# Antibody Fv variants against S-(hydroxymethyl)glutathione dehydrogenase

A helical phenylalanine near the N terminus of the target sequence marked this site on S-(hydroxymethyl)glutathione dehydrogenase from Enterobacterales. Nothing here was measured; structures and binding effects alike were computational predictions.

Target: MHISFNLFLFKKAIEEELNIVEWNPNTEQLGEMRNEILKLNGDEDISEVEKIVFSIYKKPIKQMIFNGLDTSRASSLLAKINALPNKK

Starting Fv: VH: QVQLQQSGPRLVRPSQTLSLTCAISGDSITDTSYLWSWIRQSPSRGLEWLGRTYYFQRWNNDYAVSVKSRITVNPDTSRNQFTLQLNSVTPEDTALYYCARFNVLPDEEYFDYWGQGTLVTVSS VL: QSALTQPASVSGSPGQSITISCTGTSSDDDYEMLVSWYQQHPDKAPKVLLYDNSKRASGVSSRFSGSKSGNTASLTISGLQAEDQADYHCSSKEDRSTQVFGGGTKLTVL

Backbone model:
Amino acid sequence: MHISFNLFLFKKAIEEELNIVEWNPNTEQLGEMRNEILKLNGDEDISEVEKIVFSIYKKPIKQMIFNGLDTSRASSLLAKINALPNKK
Amino acid sequence: QVQLQQSGPRLVRPSQTLSLTCAISGDSITDTSYLWSWIRQSPSRGLEWLGRTYYFQRWNNDYAVSVKSRITVNPDTSRNQFTLQLNSVTPEDTALYYCARFNVLPDEEYFDYWGQGTLVTVSS
Amino acid sequence: QSALTQPASVSGSPGQSITISCTGTSSDDDYEMLVSWYQQHPDKAPKVLLYDNSKRASGVSSRFSGSKSGNTASLTISGLQAEDQADYHCSSKEDRSTQVFGGGTKLTVL
Repeated sequence: MHISFNLFLFKKAIEEELNIVEWNPNTEQLGEMRNEILKLNGDEDISEVEKIVFSIYKKPIKQMIFNGLDTSRASSLLAKINALPNKK
Repeated sequence: QVQLQQSGPRLVRPSQTLSLTCAISGDSITDTSYLWSWIRQSPSRGLEWLGRTYYFQRWNNDYAVSVKSRITVNPDTSRNQFTLQLNSVTPEDTALYYCARFNVLPDEEYFDYWGQGTLVTVSS
Repeated sequence: QSALTQPASVSGSPGQSITISCTGTSSDDDYEMLVSWYQQHPDKAPKVLLYDNSKRASGVSSRFSGSKSGNTASLTISGLQAEDQADYHCSSKEDRSTQVFGGGTKLTVL
């Protein structure tokens, strides 16, 4: 798959926040996920991000199983997205 | 203006470590818009991308499969430079080595600035 | 190692047009290939000509144009001039985060 490096960094940010170990989203899906996630305020529970991602990807996603509960907020992901390279 | 200035030894013996440095002026190595890359060129293989370092959340590295077991690329933020280390060299590592900046701004991804090149010969 | 295939050499006369190809190792997903092109004169570092298959870098003559069809990108040089004699390299992502160059094409202006 030939996605831009900018979208590749976004994909890696999603993988880190949602503990995804295997998926293959395309450029259109990643762009849509980014647009929808950027509409969030940041106060949302990470499960709201998962709903967006899963509703757009529409295929099974393998995630690493945690022995505890992750209580990350959408703001953590938004901070990573806002740190992506953007125009000068 | 951005300039990449290379330095390092030009003769390395087989089995030793090749080490090169790329000093950056006119830009910061911590600028998240750029990937700091090493590329080499030989008559038999043409241009060969070796690897890179870049800052996103933390320092990251990506390396070509062909050299992944032997290569390290390190940033040095205090000196605004980055280094190439290639272990266990053989004569097949003889090449002209370049450092280069890769632009990753949206819709503008390419190598925009290159160092002057360093010809490294691996020979006894 | 090159996952991008270029002809080893091409030639043309002043004023003519020439085209240099760059072909990836394809799967159906490679239709989204994004190629950049570099010109290299003897004893000089490469200099970017095109990116995103067809966009010209700042200061590059409109005589240089690019296109892509499937997994083959093309660089076209129109109105060939003596100073166009150089090596030409294509580059693209090889895998998720890694980069690759084609084998290079030597252009001779006769």

Binder residues carry H: (heavy) or L: (light), target residues have no prefix, and numbering is sequential along each chain. Initially, H:L35, H:Y54 and H:V104 helped surround that phenylalanine, F5, while H:R58 formed a salt bridge with E16. Each design was made from the best so far, called the parent sequence.

1. L:D30G+L:M33P was flagged as making little predicted difference to affinity, and was not kept. Glycine gave up the aspartate's hydrogen bond and packing with the target histidine H2 and only grazed M1, while proline lost the methionine's faint H2 contact. Elsewhere, heavy-chain hydrogen bonds to N6 disappeared and others to K12 formed, possibly balancing the losses.

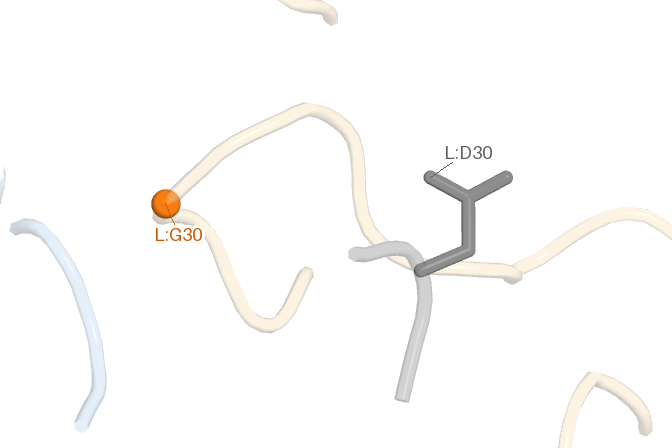
L:D30G, with the old binder laid onto the new pose: old side chains are gray, new ones orange and target residues blue, though none is close enough to appear here. Dashes in these pictures mark polar contacts in a single prediction; the discussion ignores those that don't recur across predictions.

2. H:F56L+L:D29T was predicted to fall far short of the parent sequence. H:F56 had rested against L9, A83 and L84, whereas L:D29 had no stable contact. The variant could not be placed reliably. Leucine may have been too small for that nonpolar patch, but neither substitution was tested alone.

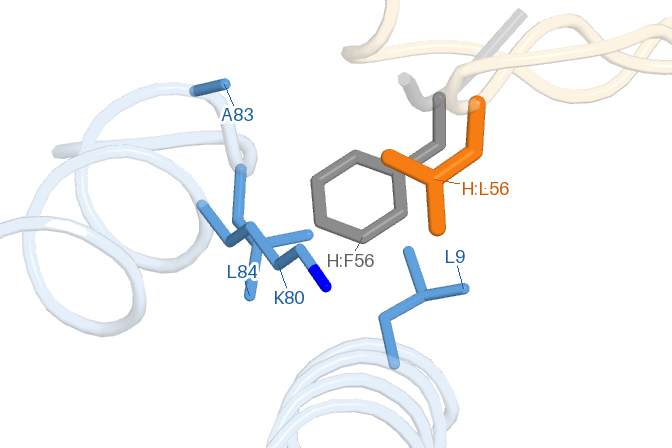
H:F56L with target L9, K80, A83 and L84.

3. The H:P106D+L:S97T variant bound better in the model and became the parent sequence. Proline had lain against N86; aspartate instead met K87 and hydrogen-bonded to its backbone. Threonine kept the serine's contact with F8 but not F5. A flexible, polar residue may have suited the target's lysine-bearing tail, although either substitution could have supplied the gain.

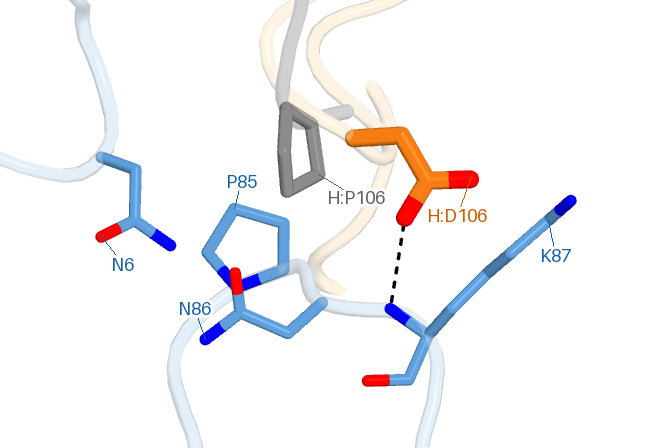
H:P106D with target N6, P85, N86 and K87.

4. Introducing H:L35M+H:D107Q brought a steep decline in predicted binding. The leucine had touched F5 and the aspartate S4, and no dependable complex emerged after the swap. Losing either a branched side chain beside the ring or a short acid beside the serine could have been responsible.

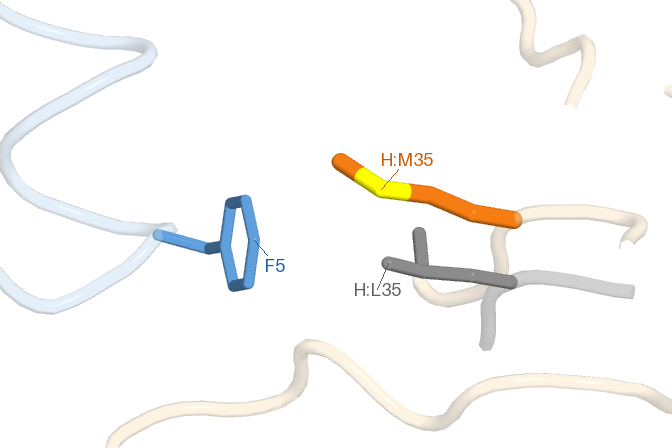
H:L35M with target F5.

5. L:T97I registered as roughly neutral for predicted affinity and was set aside. Both side chains leaned on F8, which suggested that the threonine hydroxyl was dispensable and that extra hydrocarbon added little.

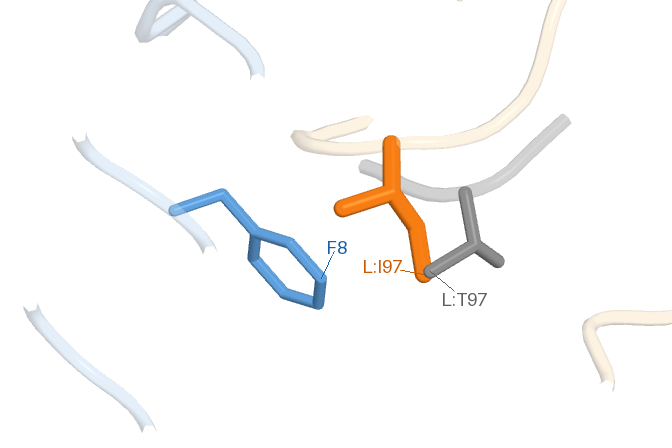
L:T97I with target F8.

6. H:Y54L heavily underperformed the parent sequence in the calculation. Tyrosine had packed against F5, and with leucine the binding arrangement became uncertain. A shorter aliphatic side chain probably could not replace the broad contact between aromatic rings.

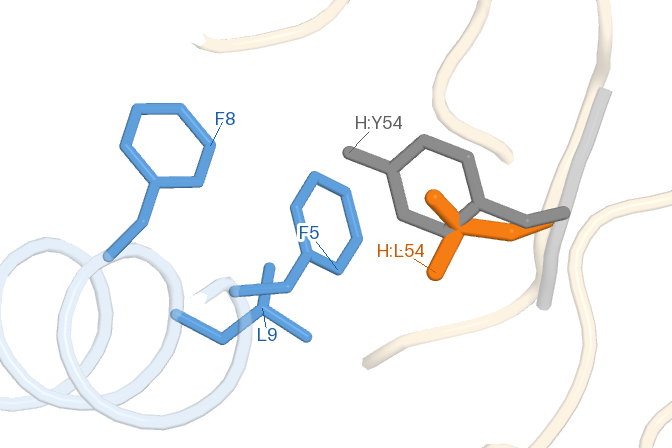
H:Y54L with target F5, F8 and L9.

7. The H:D106Y variant was expected to bind about as well, so aspartate stayed. Tyrosine spread across N86, K87 and K88, and a main-chain hydrogen bond with N86 replaced the bond to the K87 backbone. A negative charge was apparently not required here.

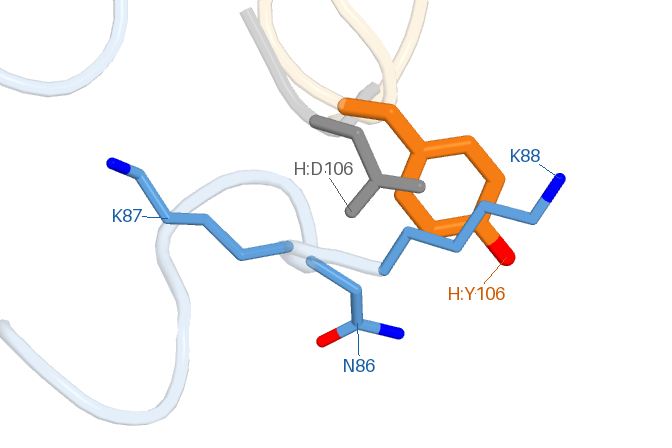
H:D106Y with target N86, K87 and K88.

8. Putting in H:Y54P caused a large drop in computed binding. The ring that had met F5 was gone, and no trustworthy placement was found. Proline may also have distorted the loop, but the similar result with leucine pointed to loss of the tyrosine itself.

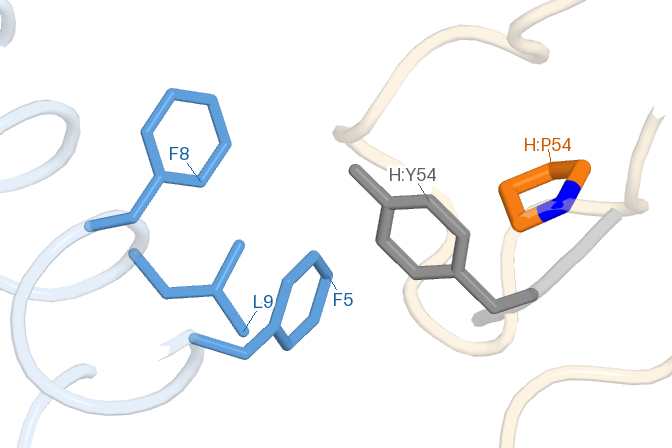
H:Y54P, laid onto the earlier design's pose, with target F5, F8 and L9.

9. H:T32F was flagged for a predicted affinity loss. Threonine's hydrogen bond to the A83 backbone gave way to ring contacts with A83, L84 and P85, and the third heavy-chain loop gained hydrogen bonds to N6. The added contacts did not explain the decline; the bulky ring may have fitted poorly beside the target backbone.

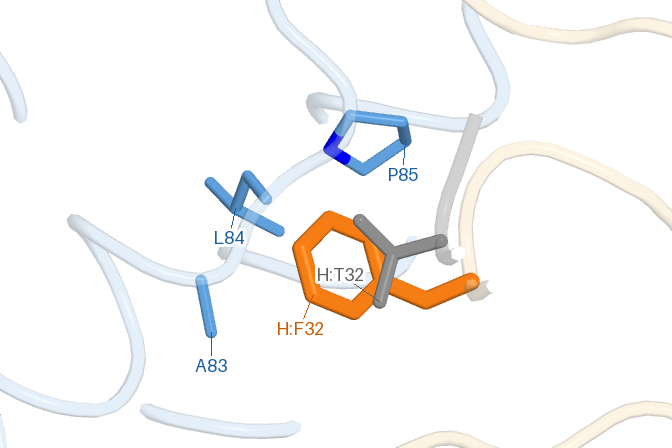
H:T32F with target A83, L84 and P85.

10. The set H:Y54L+H:R58Q stood far below the parent sequence in predicted binding. It removed both the ring against F5 and the charge paired with E16, leaving no credible model of the complex. H:Y54L alone had already fared badly, so the cost of losing the salt bridge remained unknown.

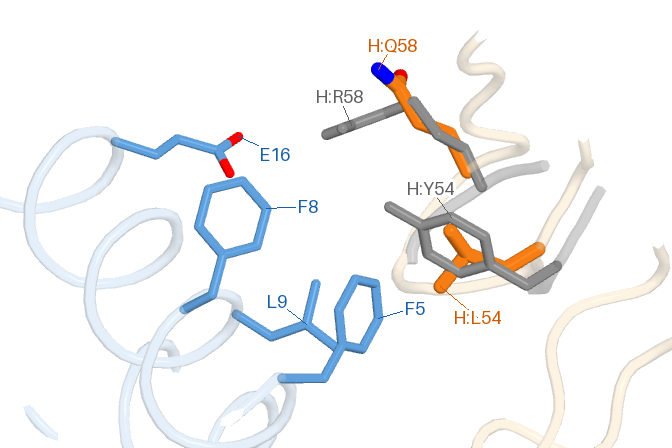
H:Y54L+H:R58Q with target F5, F8, L9 and E16.

11. The L:L34G variant was modelled to bind about equally well and was not adopted. Leucine's packing on H2 dwindled to a glancing touch, L:E32 reached M1, and H:D106 lost its hold on K87. The leucine contact therefore seemed replaceable.

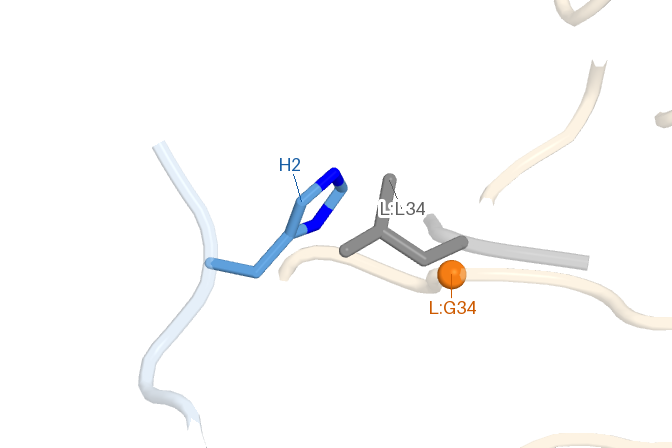
L:L34G with target H2.

12. Introducing L:R96Y improved predicted binding, and the design became the parent sequence. Arginine had touched F8 while holding its positive charge near K11. Tyrosine kept F8 and added I3, and H:L105 picked up P85. Relief of charge repulsion, wider nonpolar packing or both plausibly accounted for the gain.

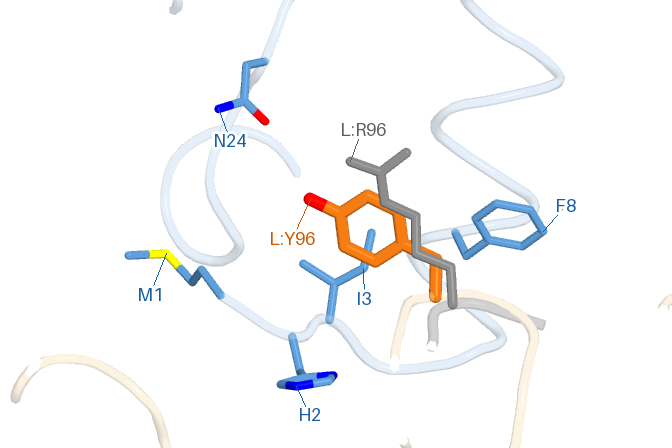
L:R96Y with target M1, H2, I3, F8 and N24.

13. L:D30V+L:Y31Q was marked as leaving computed affinity about level, and was not retained. The aspartate's slight contact with M1 and the tyrosine's packing against H2 both vanished, implying that this part of the first light-chain loop contributed little.

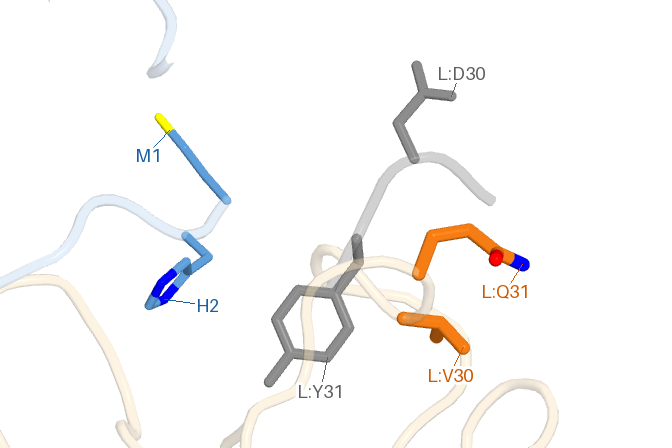
L:D30V+L:Y31Q with target M1 and H2.

14. L:E94A roughly matched the parent sequence in the prediction, so glutamate remained. Its backbone hydrogen bond to H2 was lost, as was the bond from H:T32 to A83. Neither appeared essential.

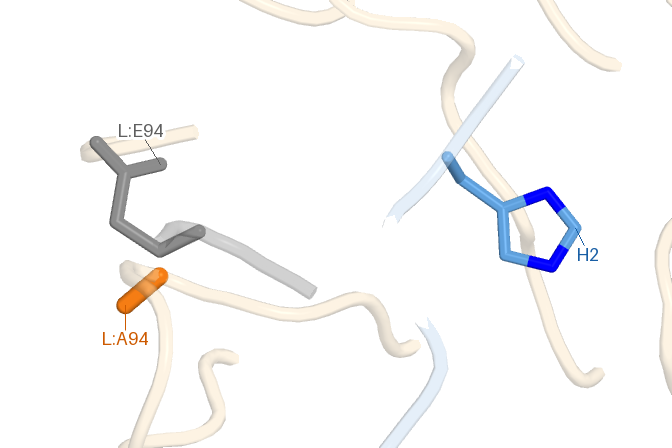
L:E94A with target H2.

15. The H:T32G+L:D95E variant was predicted to bind much the same and was not carried forward. Glycine lost the bond to the A83 backbone and merely brushed P85, while glutamate lost the aspartate's marginal H2 contact. This suggested that bulk, more than the missing hydrogen bond, had hurt H:T32F.

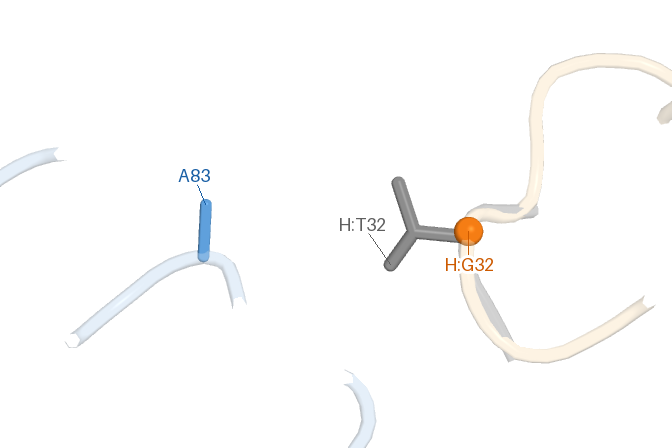
H:T32G with target A83.

16. With H:Q57D+L:Y96V, predicted binding improved, and both substitutions were kept. Glutamine had simply rested on K80; aspartate formed a salt bridge with it, despite lying near the like-charged E16. Valine preserved tyrosine's contacts with I3 and F8. The new charge pair was a plausible cause, but the two effects were not separated.

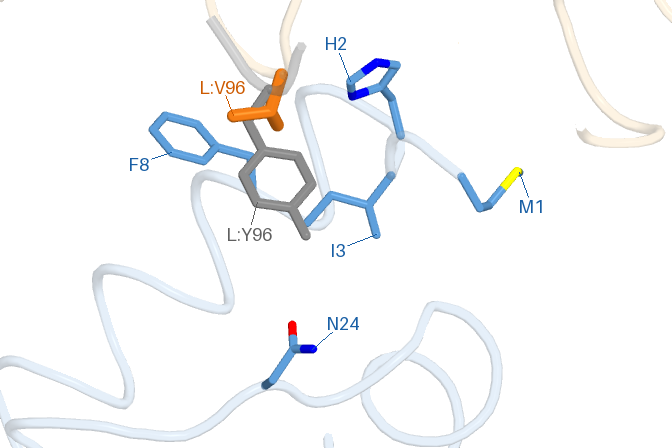
L:Y96V with target M1, H2, I3, F8 and N24.

Design 16 was the best overall, differing from the start by H:Q57D+H:P106D+L:R96V+L:S97T. Its predicted binding was far better than that of the starting Fv, and its interface was modelled with moderate confidence.

Final Fv: VH: QVQLQQSGPRLVRPSQTLSLTCAISGDSITDTSYLWSWIRQSPSRGLEWLGRTYYFDRWNNDYAVSVKSRITVNPDTSRNQFTLQLNSVTPEDTALYYCARFNVLDDEEYFDYWGQGTLVTVSS VL: QSALTQPASVSGSPGQSITISCTGTSSDDDYEMLVSWYQQHPDKAPKVLLYDNSKRASGVSSRFSGSKSGNTASLTISGLQAEDQADYHCSSKEDVTTQVFGGGTKLTVL

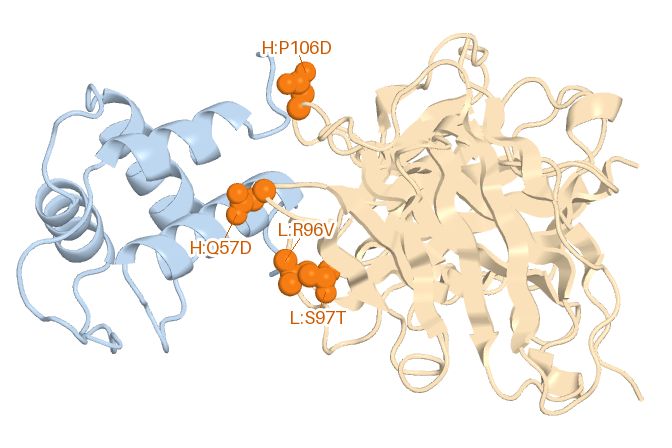
The whole final complex, with the target pale blue, the binder pale orange and side chains that differ from the start as orange spheres.

The predictions favored a nonpolar surround for F5, made of tyrosine at H:54, leucine at H:35 and valine at H:104, with phenylalanine at H:56 covering L9, A83 and L84. The evidence was firmest for H:Y54, where leucine and proline were each very costly. H:L35 and H:F56 were changed only in pairs, and H:V104 was never varied. At L:96, an uncharged side chain able to cover I3 and F8 was preferred, with threonine or isoleucine beside it at L:97.

Around this core, the best model paired H:D57 with K80 and H:R58 with E16, and hydrogen-bonded H:D107 to S4 and N6. H:106 engaged the backbone of the target's tail and accepted aspartate or tyrosine, while light-chain contacts with M1 and H2 tolerated change. The predictions argued against removing the aromatic rings of the second heavy-chain loop, placing a bulky ring at H:32, or leaving a positive charge at L:96 near K11.